Biochemist: This site on a Bacteroidota Cys-tRNA(Pro)/Cys-tRNA(Cys) deacylase mixes small hydrophobic patches with charges of both signs. How does a minibinder cover the one while satisfying the other?

The target: MDKTNAMRLLEKHGIAYDAVPYRYDEADLSVARIAALNDLPEARIFKTLVVRGDKSGPVLAVIPGDASLSFKKLAQASGNRKMRMAPPDELPALTGYVRGGCSPLGTRRALPVFIDAAALDHPRIYVNGGRKGLLLHLAPDALIRLTGATVAPIVSPSPKNHP

The starting binder: MSSLKNYDDEDEVVKEGKKYFSKLPLSEEDIKALVKVLLKHLKDDNIENALKEALKKLNVPPEFHQDIEIEFFRLLRAAEKAQ

Structure prediction before any mutation:
């Protein structure tokens, strides 16, 4: 198996992880679809978003796959007034990764990382391993330490919540 | 089994906080100060910045800040679930 920059970084620092190959549908790269195709626990799969801030430039936001990013909360945590998703065609230059293969680990240049507090609900979480079809399963504490991530509540309220 | 039954009760949250912070160099007064920050900012967007400011005021050595942040947010998640 060819190792990604994310895998090399984890191994360099002696961090325990499992490499988890997954099947995916090119027409629907959503976490919900990936979880269904591979019988994976959707609640433990986190997506990595590249977001541009007006003061910081690009940052990484790591949130539950079934959640939506709160741009307001991320702007607050990152010291920005305005934020927008980086266009998919900018991802290789910003991160060295492509859409559907973006890892919070091993980006081309160090980017600030923000991780939603929900990651701490689980002993281990899944993040993209740096290519489509590869997940990494590791402790969120290890991910936070290695990336220097800021933990903050950065997701929007769930639309499913009602009394 | 953690039983944060009454997250509005400062004394109960301090008791749980002692468990979460047990391996960190925090006095009981430090833990009480952090719990007050947690309860004051439970539903506002500024909790992360409030925590950083509190760690400075308490003169916590910087090498412990990330570990304290992790346990603080674990306590926050436990308090939210006890609702």
């Amino acid at each position: 198996m060819d190792k990604t920059n994310a895998m090399r970084l984890l191994e360099k620092h002696g961090i325990a992880y499992d490499a988890v190959p997954y099947r995916y549908d090119e027409a629907d790269l959503s976490v919900a679809r990936i979880a269904a195709l591979n019988d994976l626990p959707e609640a433990r799969i986190f997506k990595t978003l590249v977001v541009r801030g007006d003061k910081s430039g690009p940052v990484l936001a790591v949130i539950p796959g079934d959640a939506s990013l709160s741009f307001k909360k991320l702007a607050q945590a990152s010291g920005n007034r305005k934020m927008r998703m980086a266009p998919p065609d900018e991802l290789p230059a910003l991160t060295g990764y492509v859409r559907g293969g973006c890892s919070p680990l091993g980006t081309r240049r160090a980017l600030p990382v923000f991780i939603d507090a929900a990651a701490l609900d689980h002993p281990r979480i899944y993040v993209n391993g740096g290519r489509k079809g590869l997940l990494l399963h590791l402790a969120p504490d290890a991910l936070i330490r290695l990336t220097g991530a800021t933990v903050a509540p950065i997701v929007s309220p769930s639309p499913k919540n009602h009394p | 089994m953690s039983s944060l039954k009454n997250y509005d009760d400062e004394d109960e949250v301090v008791k749980e906080g002692k468990k979460y912070f047990s391996k960190l160099p925090l006095s009981e007064e430090d833990i009480k100060a952090l719990v007050k920050v947690l309860l004051k900012h439970l539903k506002d967007d500024n909790i992360e910045n409030a925590l950083k400011e509190a760690l400075k005021k308490l003169n916590v050595p910087p090498e412990f800040h990330q570990d304290i942040e992790i346990e603080f947010f674990r306590l926050l998640r436990a308090a939210e679930k006890a609702q």

Structural biologist: Mainly through its third and fourth helices and a nearby loop. Every structure and binding change here is computed, with none measured.

Biochemist: What happens with D67S, F73R and R77P?

Structural biologist: Predicted affinity decreases, and no reliable pose emerges. On binder helix 4, Asp67 and Arg77 originally pair with target Arg145 and Asp121, while Phe73 covers target Ala117 and Val151 through Pro153. Lost salt bridges, charge on a hydrophobic patch or a helix-breaking proline could each contribute.

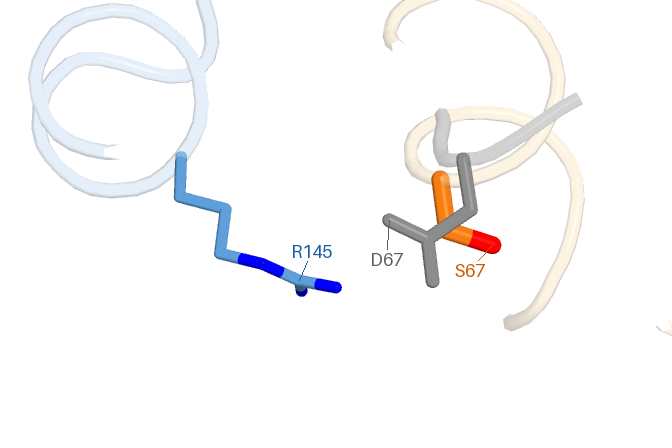
D67S near target Arg145, overlaid on the earlier pose, with the old side chain gray, the new orange and target residues blue. The close-ups each come from a single predicted structure, whose polar contacts are dashed; the description keeps to bonds found in a majority of the models.

Biochemist: And N49S, E69L and I70F?

Structural biologist: That variant is inferior by the score, its placement uncertain. In the incumbent, our best design so far, Asn49 on helix 3 and Glu69 on helix 4 only graze the target. Ile70 rests against target Leu120 and Ile144, where phenylalanine may be too bulky.

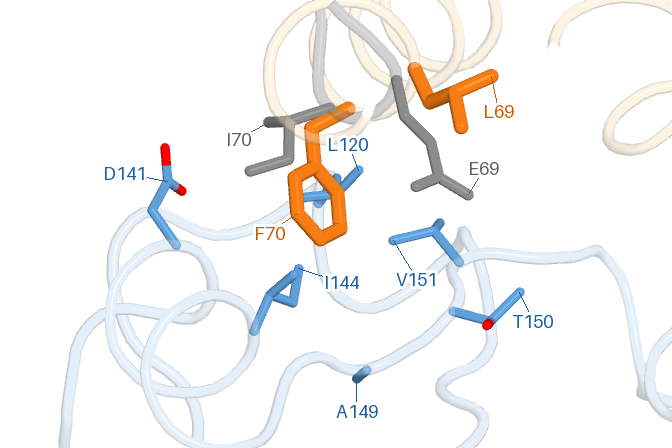
I70F and E69L overlaid on the earlier pose, near target Leu120, Ile144 and Val151.

Biochemist: What about I70Y with F73I?

Structural biologist: Predicted affinity decreases, again without a dependable pose. Both change hydrophobic contacts on helix 4, so I suspect shape matters, but cannot blame either alone.

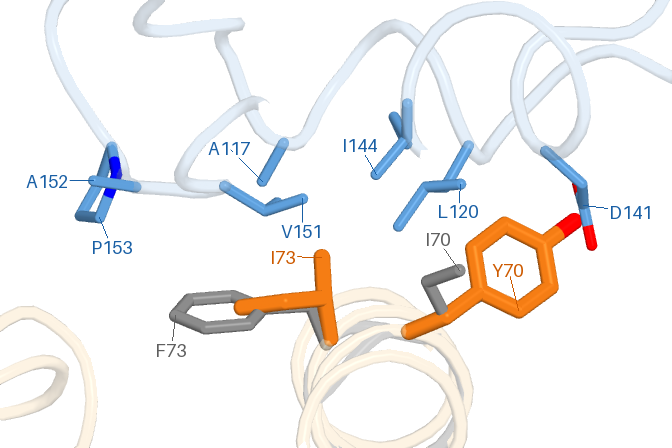
F73I and I70Y overlaid on the earlier pose, near target Ala117, Leu120 and Ile144.

Biochemist: How do D8Y, E69Q and K81R fare?

Structural biologist: Predicted affinity increases greatly, and all three enter the incumbent. Binder loop position 8 makes no lasting contact, and Arg81 on helix 4 keeps lysine's salt bridge to target Asp121. Gln69 now packs against target Thr150 and Val151 and hydrogen-bonds to the backbone of Ala149 and Val151. Its amide can donate hydrogen bonds where glutamate cannot, making it a plausible, though unisolated, cause.

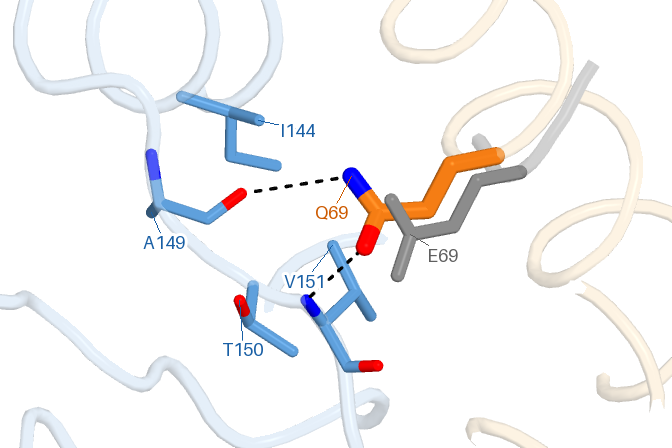
E69Q beside target Ala149, Thr150 and Val151.

Biochemist: What of D45T, R74A and R81I?

Structural biologist: The variant is far inferior by the score and cannot be placed reliably. In the incumbent, loop residue Asp45 pairs with target Lys73, while Arg74 and Arg81 on helix 4 pair with target Asp141 and Asp121. Removing three salt bridges together is probably costly.

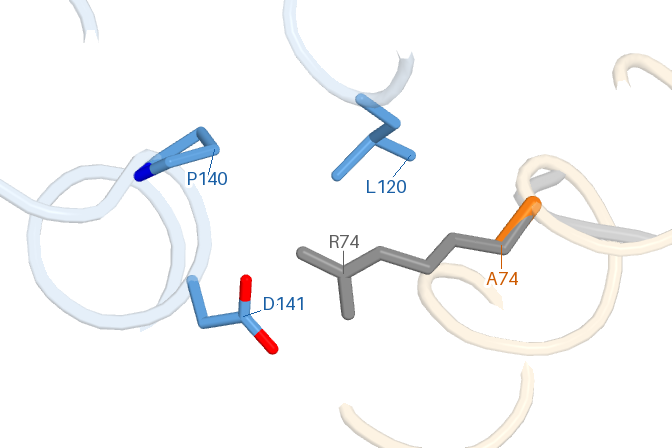
R74A overlaid on the earlier pose, near target Leu120, Pro140 and Asp141.

Biochemist: And D45E by itself?

Structural biologist: Predicted affinity is essentially unchanged, so Asp45 stays. Glutamate still leans on target Lys73 but forms its salt bridge with Lys72. Either acid apparently suits these lysines.

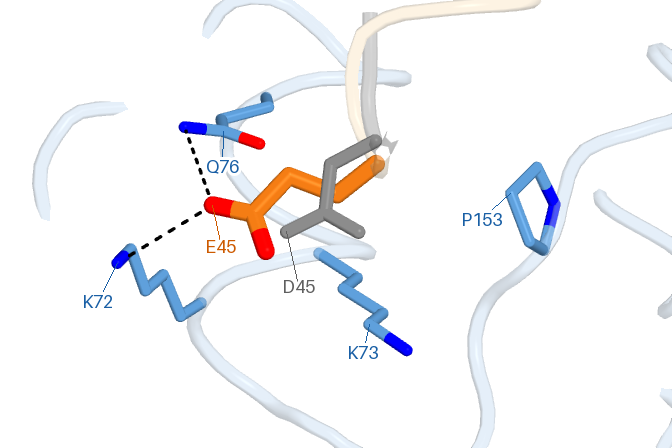
D45E with target Lys72 and Lys73.

Biochemist: What follows from Q69S, I70R and R81T?

Structural biologist: A large decrease in predicted affinity, with no trustworthy pose. Serine may be too short for Gln69's backbone bonds, threonine cannot replace Arg81's salt bridge, and Arg70 would bring positive charge near target Ile144 and Arg145, where isoleucine packs.

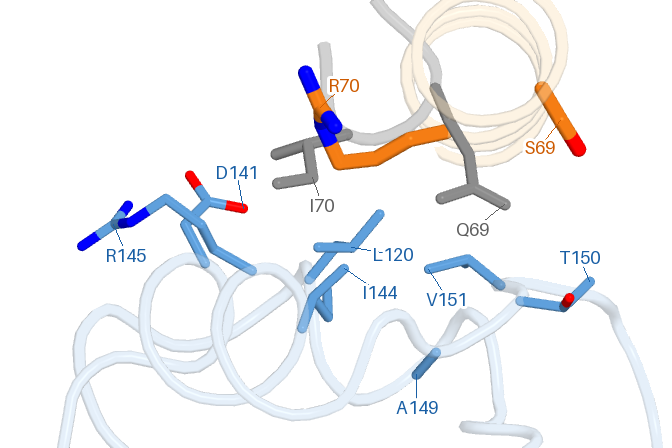
I70R and Q69S near target Ile144, Arg145 and Val151.

Biochemist: How about E48Q, on helix 3?

Structural biologist: It is superior by the score and joins the incumbent. Glutamine keeps glutamate's packing on target Thr150 and Ala152 and adds a hydrogen bond to the Val151 backbone, although binder Arg74 loses contact with target Leu120. A neutral amide seems to suit this strand better than an acid.

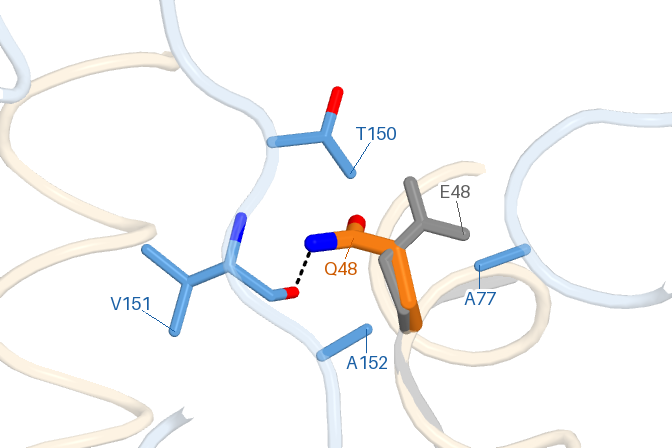
E48Q beside target Thr150, Val151 and Ala152.

Biochemist: And N46D, in the loop?

Structural biologist: Predicted affinity holds about level, and Asn46 remains. Its hydrogen bond to target Gln76 gives way to simple packing, suggesting that bond contributes little.

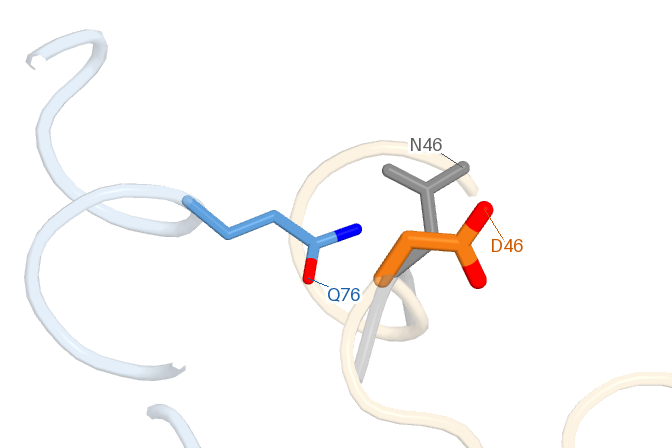
N46D beside target Gln76.

Biochemist: What do F21Q and Q69L do?

Structural biologist: Predicted affinity decreases sharply, and the pose becomes uncertain. Phe21 on helix 1 has no persistent target contact, while leucine's side chain cannot reproduce Gln69's hydrogen bonds. Either mutation could matter.

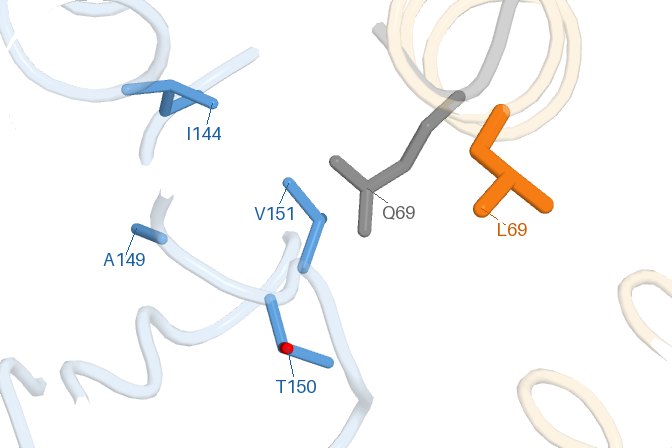
Q69L near target Ala149, Thr150 and Val151.

Biochemist: And the loop mutations K43E, D45G and N46D?

Structural biologist: Together they are inferior by the score. Position 43 stays clear of the target, Gly45 loses the salt bridge to target Lys73, and Asp46 merely brushes target Gln76. Since N46D alone is neutral, I suspect the missing acid at 45.

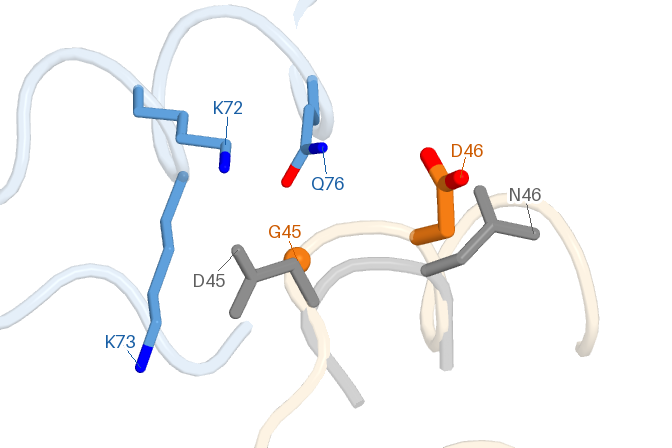
D45G and N46D near target Lys72, Lys73 and Gln76.

Biochemist: What about A50K with Q66V?

Structural biologist: Predicted affinity increases, and both are carried forward. Position 50 on helix 3 makes no stable contact either way. On helix 4, Val66 keeps glutamine's packing on target Ile144 but drops its backbone hydrogen bond and its Arg145 contact. Binder Gln48, Phe73 and Arg74 pick up target Ala77, Ala117 and Leu120, respectively, though Gln48 loses its backbone bond. Better overall packing may explain the gain, but neither mutation is isolated.

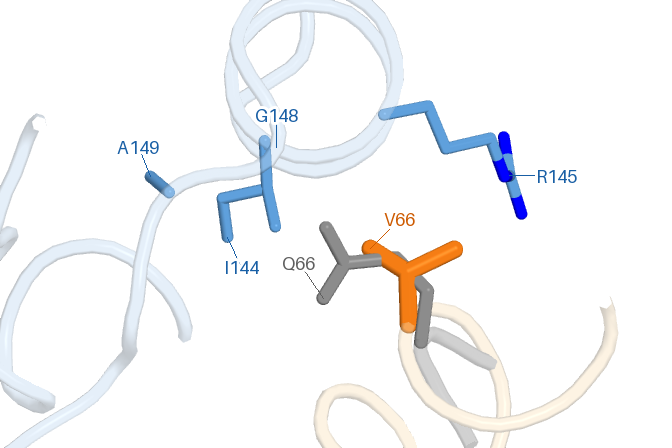
Q66V beside target Ile144 and Arg145.

Biochemist: And D45G alone?

Structural biologist: Predicted affinity decreases. Glycine gives up the salt bridge and packing with target Lys73, and binder Val66 slips off target Ile144, though Gln48 regains its backbone bond. Alongside D45E, this suggests the acid helps anchor the loop.

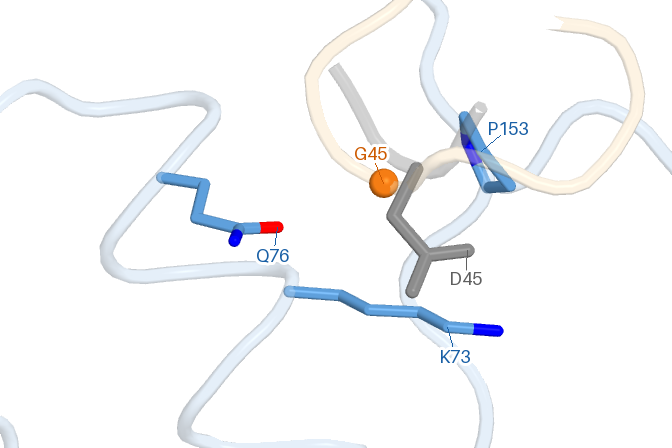
D45G near target Lys73, Gln76 and Pro153.

Biochemist: How do K52Y and F73V compare?

Structural biologist: By the score, they are far inferior. Tyr52 on helix 3 loses lysine's faint contact with target Thr150. Val73 still touches target Ala117 and Val151 and adds Leu120, so the contacts don't explain the drop. Perhaps valine fills the space less well, or favors the helix less, than phenylalanine.

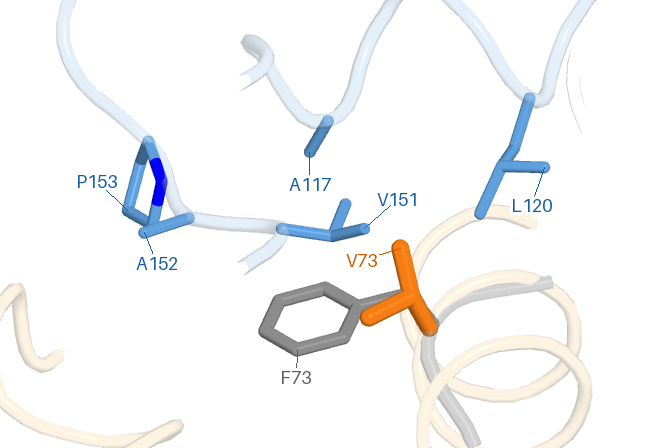
F73V near target Ala117, Leu120 and Val151.

Biochemist: And Y7G?

Structural biologist: Predicted affinity barely moves, so Tyr7 stays. Neither side chain at this loop position engages the target steadily.

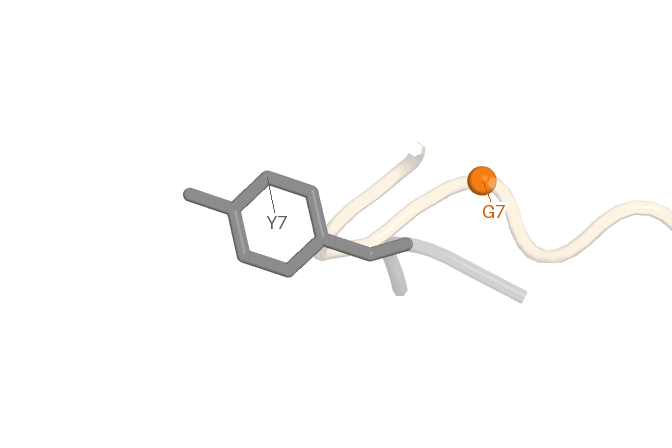
Y7G, with the old binder overlaid on the new pose and no target residue close enough to draw.

Biochemist: What about F21Q on its own?

Structural biologist: It is inferior by the score. Neither residue holds a target contact, so phenylalanine may instead support the binder's fold. The drop is milder than with Q69L included, hinting that Gln69 matters too, although the incumbents differ.

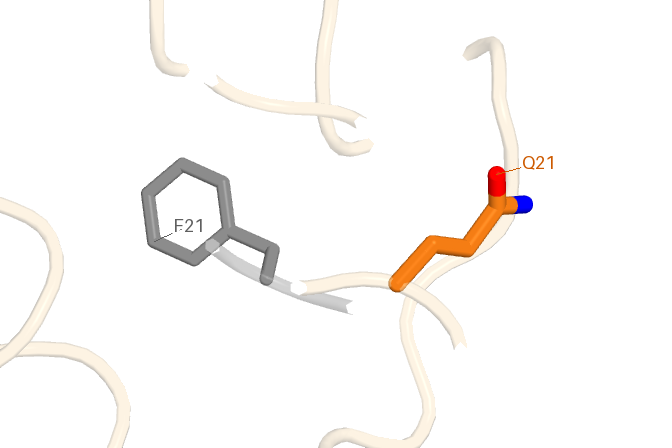
F21Q, with no target residue close enough to draw.

Biochemist: Which design comes out best?

Structural biologist: The one carrying D8Y, E48Q, A50K, Q66V, E69Q and K81R. It is far superior to the start by the score, and its predicted interface is confident.

Its sequence: MSSLKNYYDEDEVVKEGKKYFSKLPLSEEDIKALVKVLLKHLKDDNIQNKLKEALKKLNVPPEFHVDIQIEFFRLLRAAERAQ

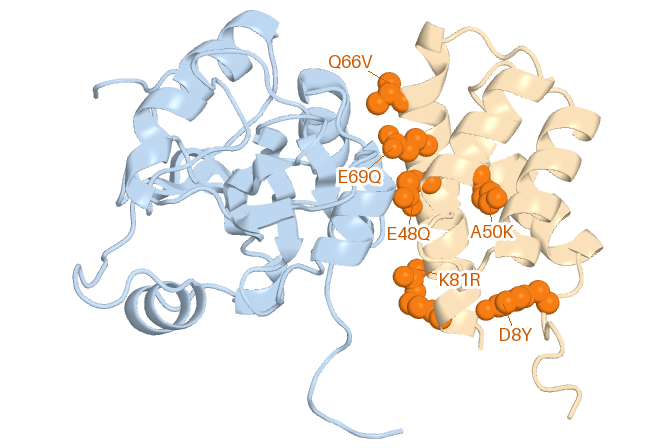
The final complex, with the target pale blue, the binder pale orange and side chains differing from the start as orange spheres.

Biochemist: So what does this target want?

Structural biologist: The predictions favor neutral amides at binder positions 48 and 69, against the target's Thr150 to Ala152 strand. They favor hydrophobic packing from binder Val66 and Ile70 on target Ile144, Phe73 on target Ala117 and Val151, and Ile47 on target Pro153. Around that sit matched charges: binder acids at 45 and 67 for target Lys73 and Arg145, and arginines at 74, 77 and 81 for target Asp141 and Asp121.

They disfavor glycine at binder position 45 and glutamine at 21. On evidence from combined mutations only, they also argue against aromatics or arginine at 70, replacing Gln69 or Phe73, and stripping the salt bridges from helix 4.